Side-chain substitutions in a nanobody against Pvc16

The target is a Pvc16 N-terminal domain-containing protein from Pseudomonadota.

Target sequence: MAGLAAIHQAGESVVQLLRARRDLMAEQDVLGPVPAGLDISQVGTARLTSAQPPNAGLTICCYSVTRSEQPVARLPAREKADRVSIAVELGYLVVPWASSAAEEHGVLAWAMLELSRYSLLDRSLLAGDAWERDETLQIVPESLATDDLFRIWSALQLRYRLSATFRARVIRLSYGRPETGPPVVATRFGFADADPLTEGTP

Starting nanobody, numbered sequentially along its chain: DVQLQASGGGSVQAGGSLRLSCVASQNLSIDNIVGWYRQVPGSQRERVALIFDESPKYAGSVEGRFTISRDNAKNSIYLQMNNLKPEDSAVYYCRAAALKSYWGQGTQVTVSS

In silico complex, binder last:
Amino acid sequence: MAGLAAIHQAGESVVQLLRARRDLMAEQDVLGPVPAGLDISQVGTARLTSAQPPNAGLTICCYSVTRSEQPVARLPAREKADRVSIAVELGYLVVPWASSAAEEHGVLAWAMLELSRYSLLDRSLLAGDAWERDETLQIVPESLATDDLFRIWSALQLRYRLSATFRARVIRLSYGRPETGPPVVATRFGFADADPLTEGTP
Amino acid sequence: DVQLQASGGGSVQAGGSLRLSCVASQNLSIDNIVGWYRQVPGSQRERVALIFDESPKYAGSVEGRFTISRDNAKNSIYLQMNNLKPEDSAVYYCRAAALKSYWGQGTQVTVSS
């Protein structure tokens, strides 16, 4: 189960991943056309263009949260869970910013390649404290139809800019805090999304 | 918390060969940048060779003489050094990187004329 901050922390995990890769690849002189000082950040939909980086940049923006149709695992046996949970998938825009087309295209291509390489984020790669020990996040670079991409920009009331999308899945949200177990010695817990109220059992 | 163990150094006469090995304590399959560096006392560590994904790159002073390779099944990185010169004498360090960088402890190579 993931805490309420997990939606934001999913995007921050992607930002931290890309920043680490930018720094390593720049140090090794294998970054190609992507500027070494690329400004990588997450913003909300309300600030997507007003938070434009002052130099070359890459902006990650969560534009959708939808219920997941993935099968919901049963709660572990012997575990009591009396909290509601839902399973969601996140949709992200990836927006490059640069003064030249070559840089803009290179930044986007780089981001898409890196997100394809790191398609599974385990707890060691997930930012923040909203996550349980065994949680993972799948990053799915995907191609929307061009019309669907334009509809995203139209819905935001923004002029279209070159962008790509990816999905992050599956985040299981709950009001309860992530399970910590007894101090230092125990770990447990999962929660099925569709159940209104359950006691935790495997 | 990957630990890298470098080995294969030693003394050799000019024109000789050595093969350096670097074994990781964990699987290196996601580390897409691996390399070898060398350092002489009083100087900064310099890059000798690296592999970015499957593409090797070499310092000009060693190109044609050295060959870097990796074996993910053995969690290992190698440097084959042929036609060694006294200028190649240094401590050689392996490195593996993806999100974090990990360094070996170094192995001494000494080439006598």
């Amino acid at each position: 189960m993931a805490g309420l901050a997990a939606i934001h922390q999913a995007g921050e995990s992607v930002v931290q991943l890309l920043r680490a890769r930018r720094d390593l690849m720049a140090e090794q002189d294998v970054l190609g056309p992507v500027p070494a000082g690329l400004d990588i950040s997450q913003v909300g939909t309300a600030r997507l263009t007003s938070a434009q980086p002052p130099n070359a940049g890459l902006t990650i923006c969560c534009y959708s949260v939808t219920r997941s149709e993935q099968p919901v695992a049963r709660l572990p046996a012997r575990e009591k869970a009396d909290r509601v949970s839902i399973a969601v998938e996140l949709g992200y825009l990836v927006v490059p910013w640069a003064s030249s087309a070559a840089e803009e295209h290179g930044v986007l291509a780089w981001a898409m390649l890196e997100l394809s390489r790191y398609s599974l984020l385990d707890r060691s790669l997930l930012a923040g404290d909203a996550w349980e020990r065994d949680e993972t996040l799948q990053i799915v670079p995907e191609s929307l139809a061009t019309d669907d991409l334009f509809r995203i920009w139209s819905a935001l009331q923004l002029r279209y800019r070159l962008s790509a999308t990816f999905r992050a899945r599956v985040i299981r949200l709950s009001y309860g805090r992530p399970e910590t177990g007894p101090p230092v010695v125990a770990t447990r817990f999962g929660f099925a999304d569709a159940d209104p109220l359950t006691e935790g059992t495997p | 918390d990957v630990q890298l163990q470098a080995s294969g150094g030693g003394s050799v006469q000019a024109g000789g060969s050595l093969r350096l090995s670097c074994v990781a304590s964990q699987n290196l399959s996601i580390d897409n940048i691996v390399g070898w560096y060398r350092q002489v006392p009083g100087s900064q560590r310099e890059r000798v060779a690296l592999i970015f994904d499957e593409s090797p790159k070499y310092a000009g002073s060693v190109e044609g003489r050295f060959t870097i390779s990796r074996d993910n099944a053995k969690n290992s990185i190698y440097l084959q050094m042929n036609n060694l010169k006294p200028e190649d004498s240094a401590v050689y360090y392996c490195r593996a990187a993806a999100l974090k960088s990990y360094w070996g402890q170094g192995t001494q190579v000494t080439v006598s004329s």

All structures and outcomes here are computed predictions, and none has been confirmed by experiment.

1. What does A98E, in the binder's CDR3, do to the starting design? Prediction: the variant comes out ahead. Ala98 makes a backbone hydrogen bond to target Arg21. Glu98 keeps that bond, and its longer side chain also packs against target Tyr118 and hydrogen-bonds to it. The added reach and polar contact probably account for the gain. This variant becomes the parent, the design on which the next substitutions are made.

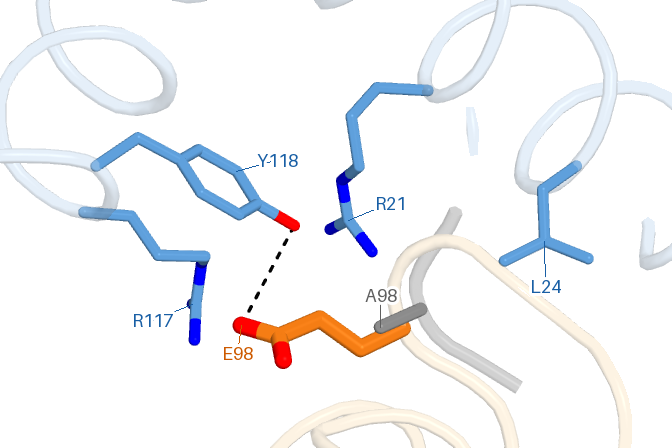
A98E near target Arg21, Arg117 and Tyr118, with the old side chain in gray, the new one in orange and target residues in blue. These views use one predicted model apiece and draw its polar contacts as dashes; a bond that most other predictions lack is treated as absent in the text.

2. How does F52M, in CDR2, compare with the parent? Prediction: modelled affinity is about the same. Like Phe52, Met52 packs against target Met25 and Val30, and binder Asp31 now rests against target Arg117. A flexible hydrophobic chain seems able to cover this nonpolar patch about as well as an aromatic ring. With no clear gain, the parent keeps Phe52.

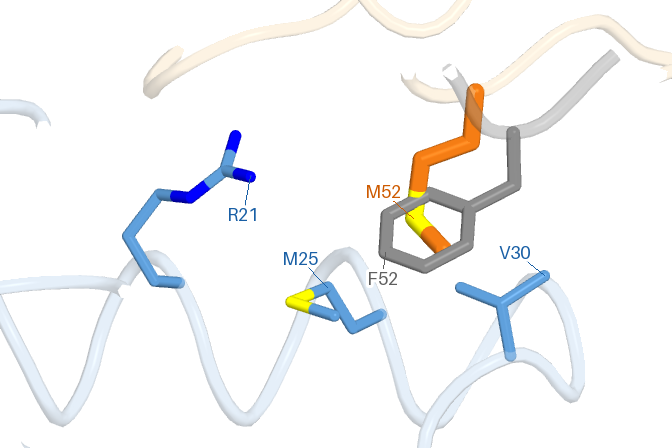
F52M beside target Arg21, Met25 and Val30.

3. What follows from L99Y in CDR3? Prediction: computed affinity decreases. Leu99 lies against target Leu17, Arg21 and Leu125, whereas Tyr99 touches the leucines but no longer Arg21. A large, flat ring ending in a hydroxyl may fit this leucine-lined site less well than a compact aliphatic side chain does. Leu99 stays.

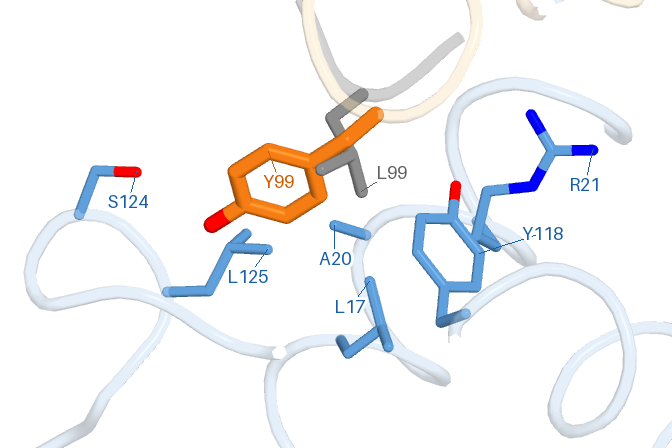
L99Y among target Leu17, Arg21, Tyr118 and Leu125.

4. Where does D53F, in CDR2, leave the design? Prediction: it falls behind the parent. Asp53 forms a salt bridge with target Arg117, while Phe53 only packs against that arginine. An aromatic ring can lie along an arginine side chain, but here that appears to be a poor exchange for an opposite charge. The parent retains Asp53.

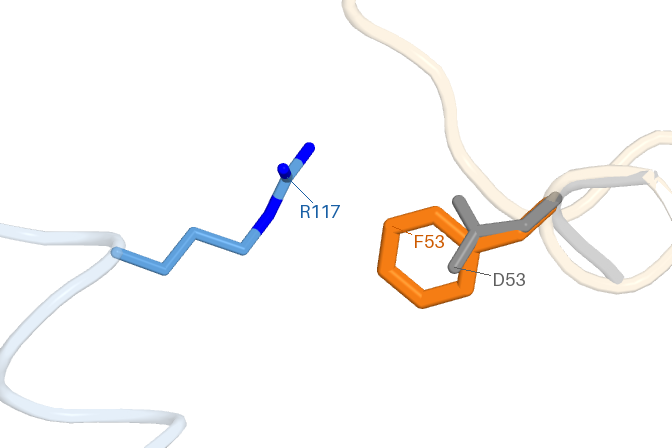
D53F next to target Arg117.

5. What is the effect of F52I in CDR2? Prediction: the variant comes out behind. Ile52 still reaches target Val30 but loses the contact that Phe52 has with Met25. Elsewhere, binder Leu99 parts from target Leu125, and binder Asp31 gains packing on target Arg117. Since methionine keeps the Met25 contact and holds level, the likely requirement is reach as well as hydrophobicity, and the shorter, β-branched isoleucine lacks it. Phe52 remains.

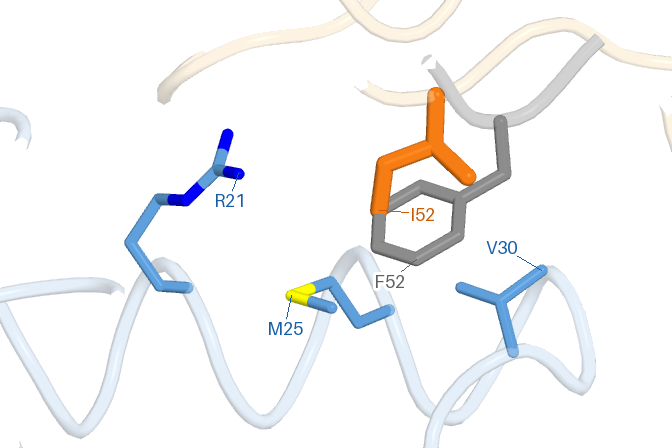
F52I with target Arg21, Met25 and Val30.

6. How does the design respond to D53K in CDR2? Prediction: modelled affinity decreases. The salt bridge from Asp53 to target Arg117 gives way to a lysine that puts positive charge close to the arginine. Binder Tyr37 also loses its hydrogen bond to target Gln28. Binder Asp31 gains a backbone hydrogen bond to target Arg21 and packing on Arg117, and binder Ile33 reaches target Met25, but these evidently do not compensate. Together with D53F, this suggests that Arg117 prefers an acidic partner. Asp53 is kept.

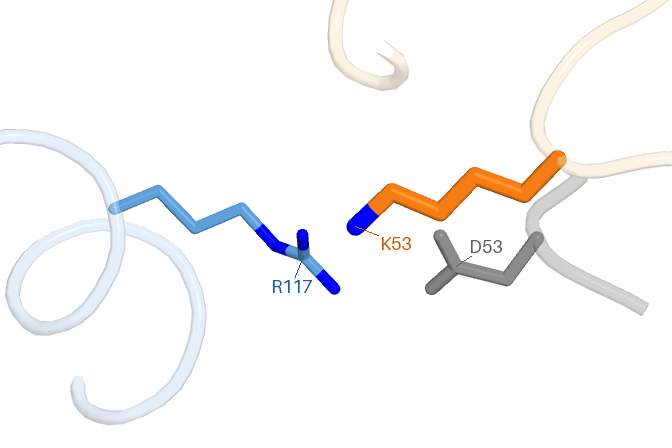
D53K beside target Arg117.

7. What happens with I33W in CDR1? Prediction: computed affinity decreases sharply. In the parent, Ile33 packs against Leu24 and Gln28 on a target helix. With Trp33 the nanobody cannot be placed reliably on the target, so no new contacts can be read. The indole may simply be too bulky for the space against the helix. The substitution is dropped.

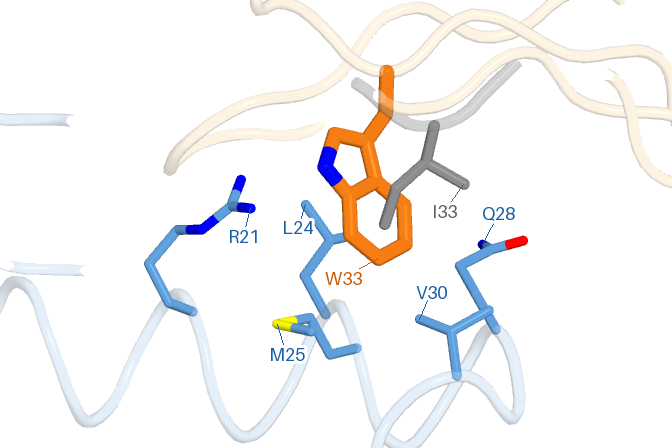
I33W near target Leu24, Met25, Gln28 and Val30.

8. How does I33V, at the same CDR1 position, fare? Prediction: the parent stays ahead. Val33 touches target Leu24 and Gln28 just as Ile33 does, so the contacts alone do not explain the decrease. Valine is one carbon smaller and may fill the space less completely. Read alongside tryptophan, it points to a site with narrow size limits. Ile33 stays.

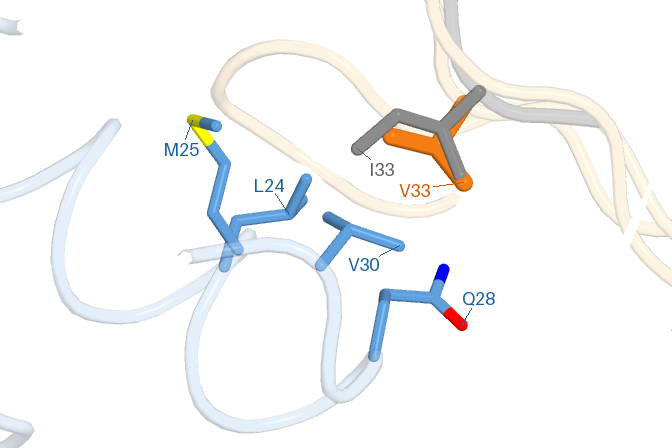
I33V with target Leu24, Met25, Gln28 and Val30.

9. What does L99S do in CDR3? Prediction: the variant comes out far behind. Leu99 packs against target Leu17, Arg21 and Leu125, but the serine variant has no dependable modelled arrangement on the target. A small polar side chain would leave the target's leucines largely uncovered, which suggests that hydrophobic bulk here helps anchor the loop. Leu99 is retained.

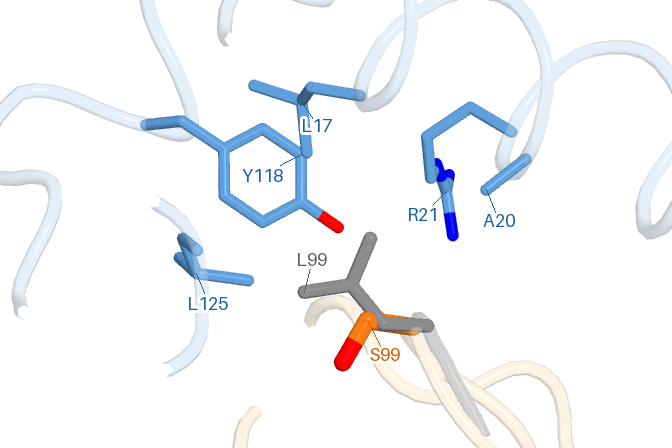
L99S among target Leu17, Arg21, Tyr118 and Leu125.

10. What comes of combining I33F in CDR1, K57N in CDR2 and R95G in CDR3? Prediction: there is a large decrease in modelled affinity. In the parent, Ile33 packs on target Leu24 and Gln28, Lys57 lies against target Val30, and Arg95 forms a salt bridge with target Glu27 while packing on Gln28. The variant's position on the target is too uncertain to show what replaces these contacts. A ring at position 33 recalls I33W, but the loss cannot be assigned to any single substitution. None is carried forward.

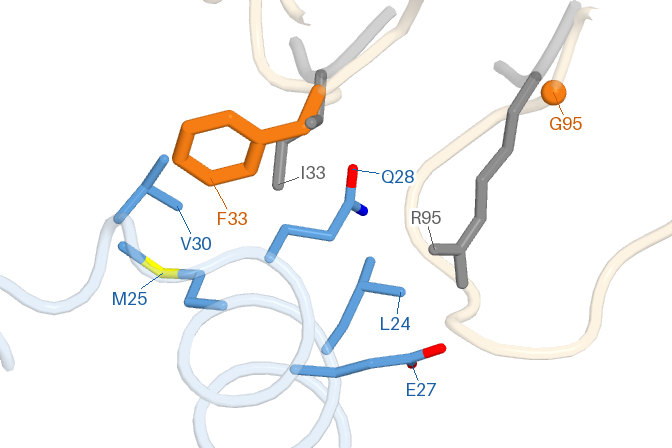
I33F and R95G near target Leu24, Glu27, Gln28 and Val30.

11. How does S101V, in CDR3, compare with the parent? Prediction: it comes out behind. Ser101 only grazes target Leu24, and Val101 makes no consistent contact with the target. So small a change at the interface does not explain the result. Valine might alter how the loop sits, but that is conjecture. Ser101 stays.

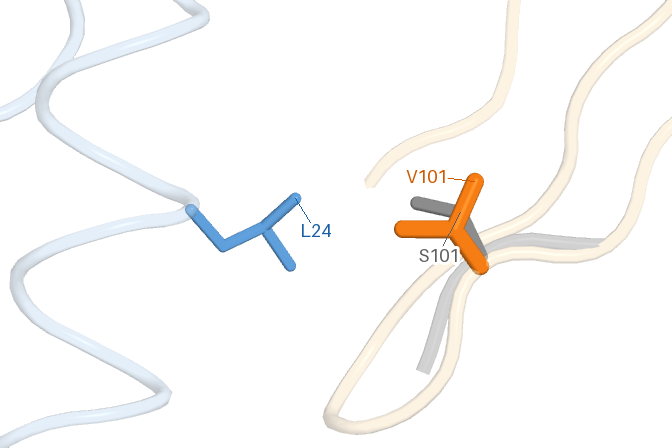
S101V near target Leu24.

12. What is the outcome of I33Q in CDR1? Prediction: computed affinity decreases steeply. The packing of Ile33 on target Leu24 and Gln28 has no readable counterpart, because the complex with Gln33 is poorly defined. Glutamine is close to isoleucine in volume, but it is unbranched and ends in a polar amide. The variants at this position together suggest that both shape and nonpolar character matter. The parent keeps Ile33.

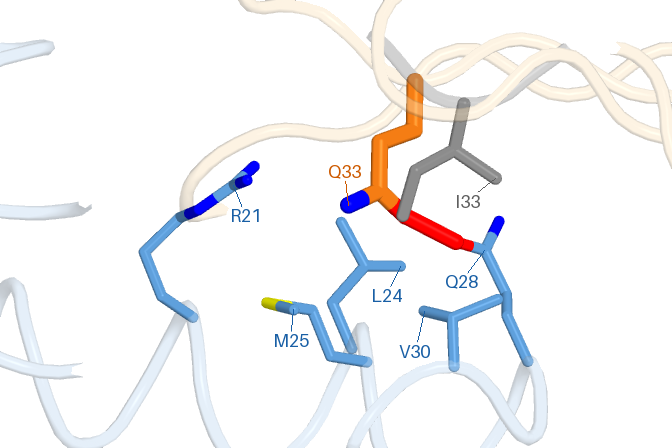
I33Q beside target Leu24, Met25, Gln28 and Val30.

13. What do R95D, E98G and L99H do together in CDR3? Prediction: the variant lands far behind the parent. No trustworthy complex emerges to compare with the parent's, where Arg95 pairs with target Glu27, Glu98 bonds to target Arg21 and Tyr118, and Leu99 covers target Leu17 and Leu125. Aspartate could repel Glu27, glycine could loosen the loop, and histidine is more polar than leucine. Any of these may contribute, and the variant does not separate them. All are discarded.

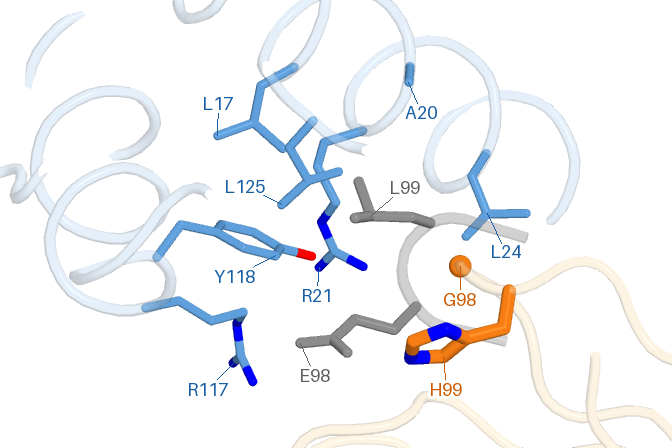
L99H and E98G near target Leu17, Arg21, Tyr118 and Leu125.

14. What do R95F, E98A and L99I do together in CDR3? Prediction: modelled affinity increases. Phe95 packs on target Gln28, as Arg95 does, but gives up the salt bridge to Glu27. Ala98 keeps the backbone hydrogen bond to target Arg21 and the packing on Tyr118, losing the hydrogen bond to that tyrosine. Ile99 still covers target Leu17 and Leu125, and touches Tyr118 instead of Arg21. Binder Leu50 loses its contact with target Gln28. Better nonpolar packing may outweigh the lost polar contacts, although no substitution can be credited individually. In particular, this does not show that alanine beats glutamate at position 98, where glutamate is ahead in the only direct comparison. The variant becomes the parent, with all of its substitutions.

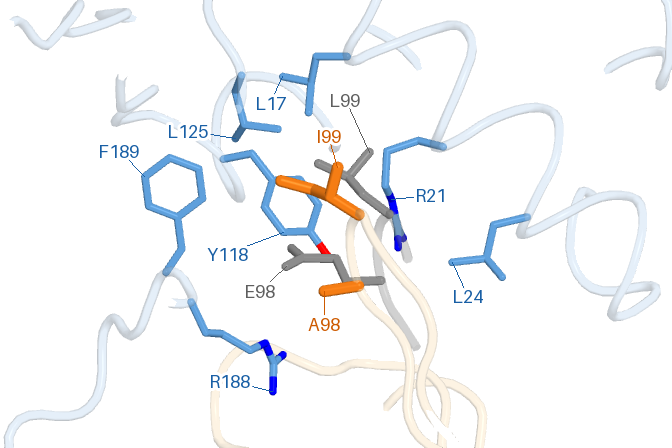
L99I and E98A among target Leu17, Arg21, Tyr118 and Leu125.

15. What does N32D, in CDR1, do to this parent? Prediction: computed affinity is essentially unchanged. Asn32 hydrogen-bonds to target Arg21 and packs on Arg117. Asp32 keeps the packing and forms salt bridges with these arginines, while binder Ile30 gains a backbone hydrogen bond to target Arg117. However, binder Asp53 loses its own salt bridge to Arg117, and binder Ala98 comes away from target Tyr118. The new acid seems to take over Arg117 from Asp53, so that gains and losses roughly cancel. Asn32 is kept.

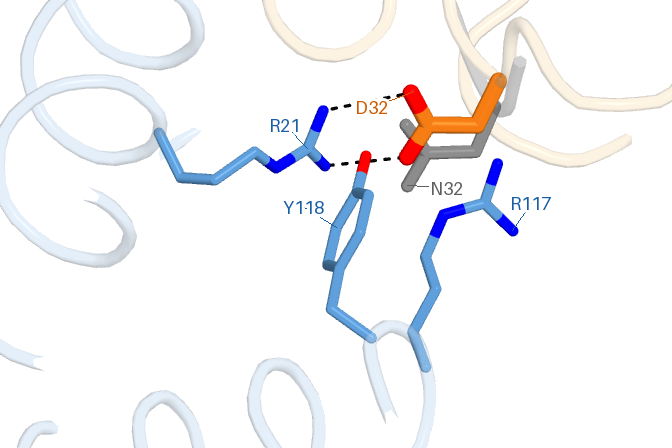
N32D with target Arg21, Arg117 and Tyr118.

16. How does S29N, in CDR1, affect the design? Prediction: the variant comes out ahead. Neither Ser29 nor Asn29 of the binder touches the target consistently. The new contact is elsewhere, a salt bridge between binder Lys57 and target Asp29. An indirect shift in the loop or in the nanobody's placement is possible, but the contacts do not show how the substitution would cause it. Asn29 is carried forward.

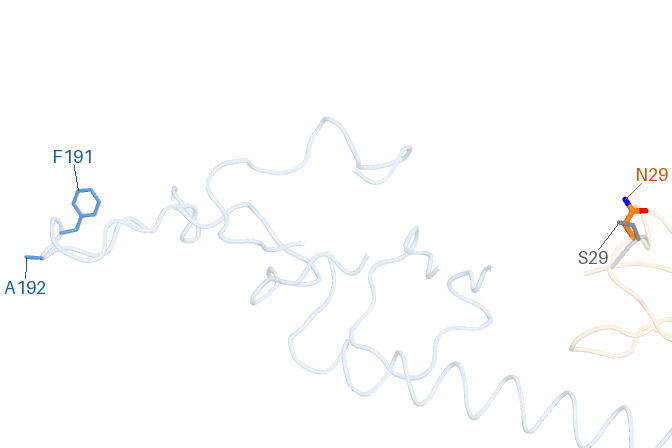
S29N shown with target Phe191 and Ala192.

The best design overall is this last variant, which differs from the start by S29N, R95F and L99I, with position 98 back at alanine. It comes out far ahead of the starting nanobody in the prediction, and its interface is modelled with confidence.

Final sequence: DVQLQASGGGSVQAGGSLRLSCVASQNLNIDNIVGWYRQVPGSQRERVALIFDESPKYAGSVEGRFTISRDNAKNSIYLQMNNLKPEDSAVYYCFAAAIKSYWGQGTQVTVSS

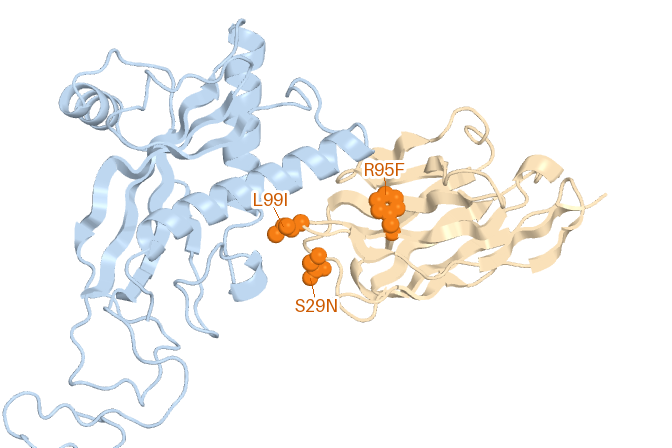
The whole final complex, with the target in pale blue, the binder in pale orange and the side chains that differ from the start as orange spheres.

The predictions favor a binder that fits closely against the target's helical surface from Leu17 to Gln28 and the nearby Arg117, Tyr118 and Leu125. Binder position 33 does best with isoleucine against target Leu24 and Gln28. Position 99 calls for a branched aliphatic side chain, leucine or isoleucine, over target Leu17 and Leu125. Position 52 needs a hydrophobic side chain long enough to span target Met25 and Val30, such as phenylalanine or methionine. Phenylalanine at 95 suits target Gln28 in the company of Ala98 and Ile99, so a salt bridge to target Glu27 appears dispensable.

Around this packing, the predictions favor an acidic partner for target Arg117, supplied by binder Asp53, with no clear benefit from another acid at 32. Target Arg21 takes hydrogen bonds from binder Asn32 and the backbone at 98, where glutamate can also reach target Tyr118. In the final model, framework Tyr37 and Arg47 hydrogen-bond to target Gln28, and binder Lys57 pairs with target Asp29, though these contacts are not tested individually. Asparagine at binder position 29 and serine at 101 are preferred for reasons the contacts leave open.

The changes to avoid, on these predictions, are a bulkier, smaller or polar side chain at 33, serine or tyrosine at 99, a shorter branched side chain at 52, and replacement of the acid at 53 with an aromatic ring or a positive charge.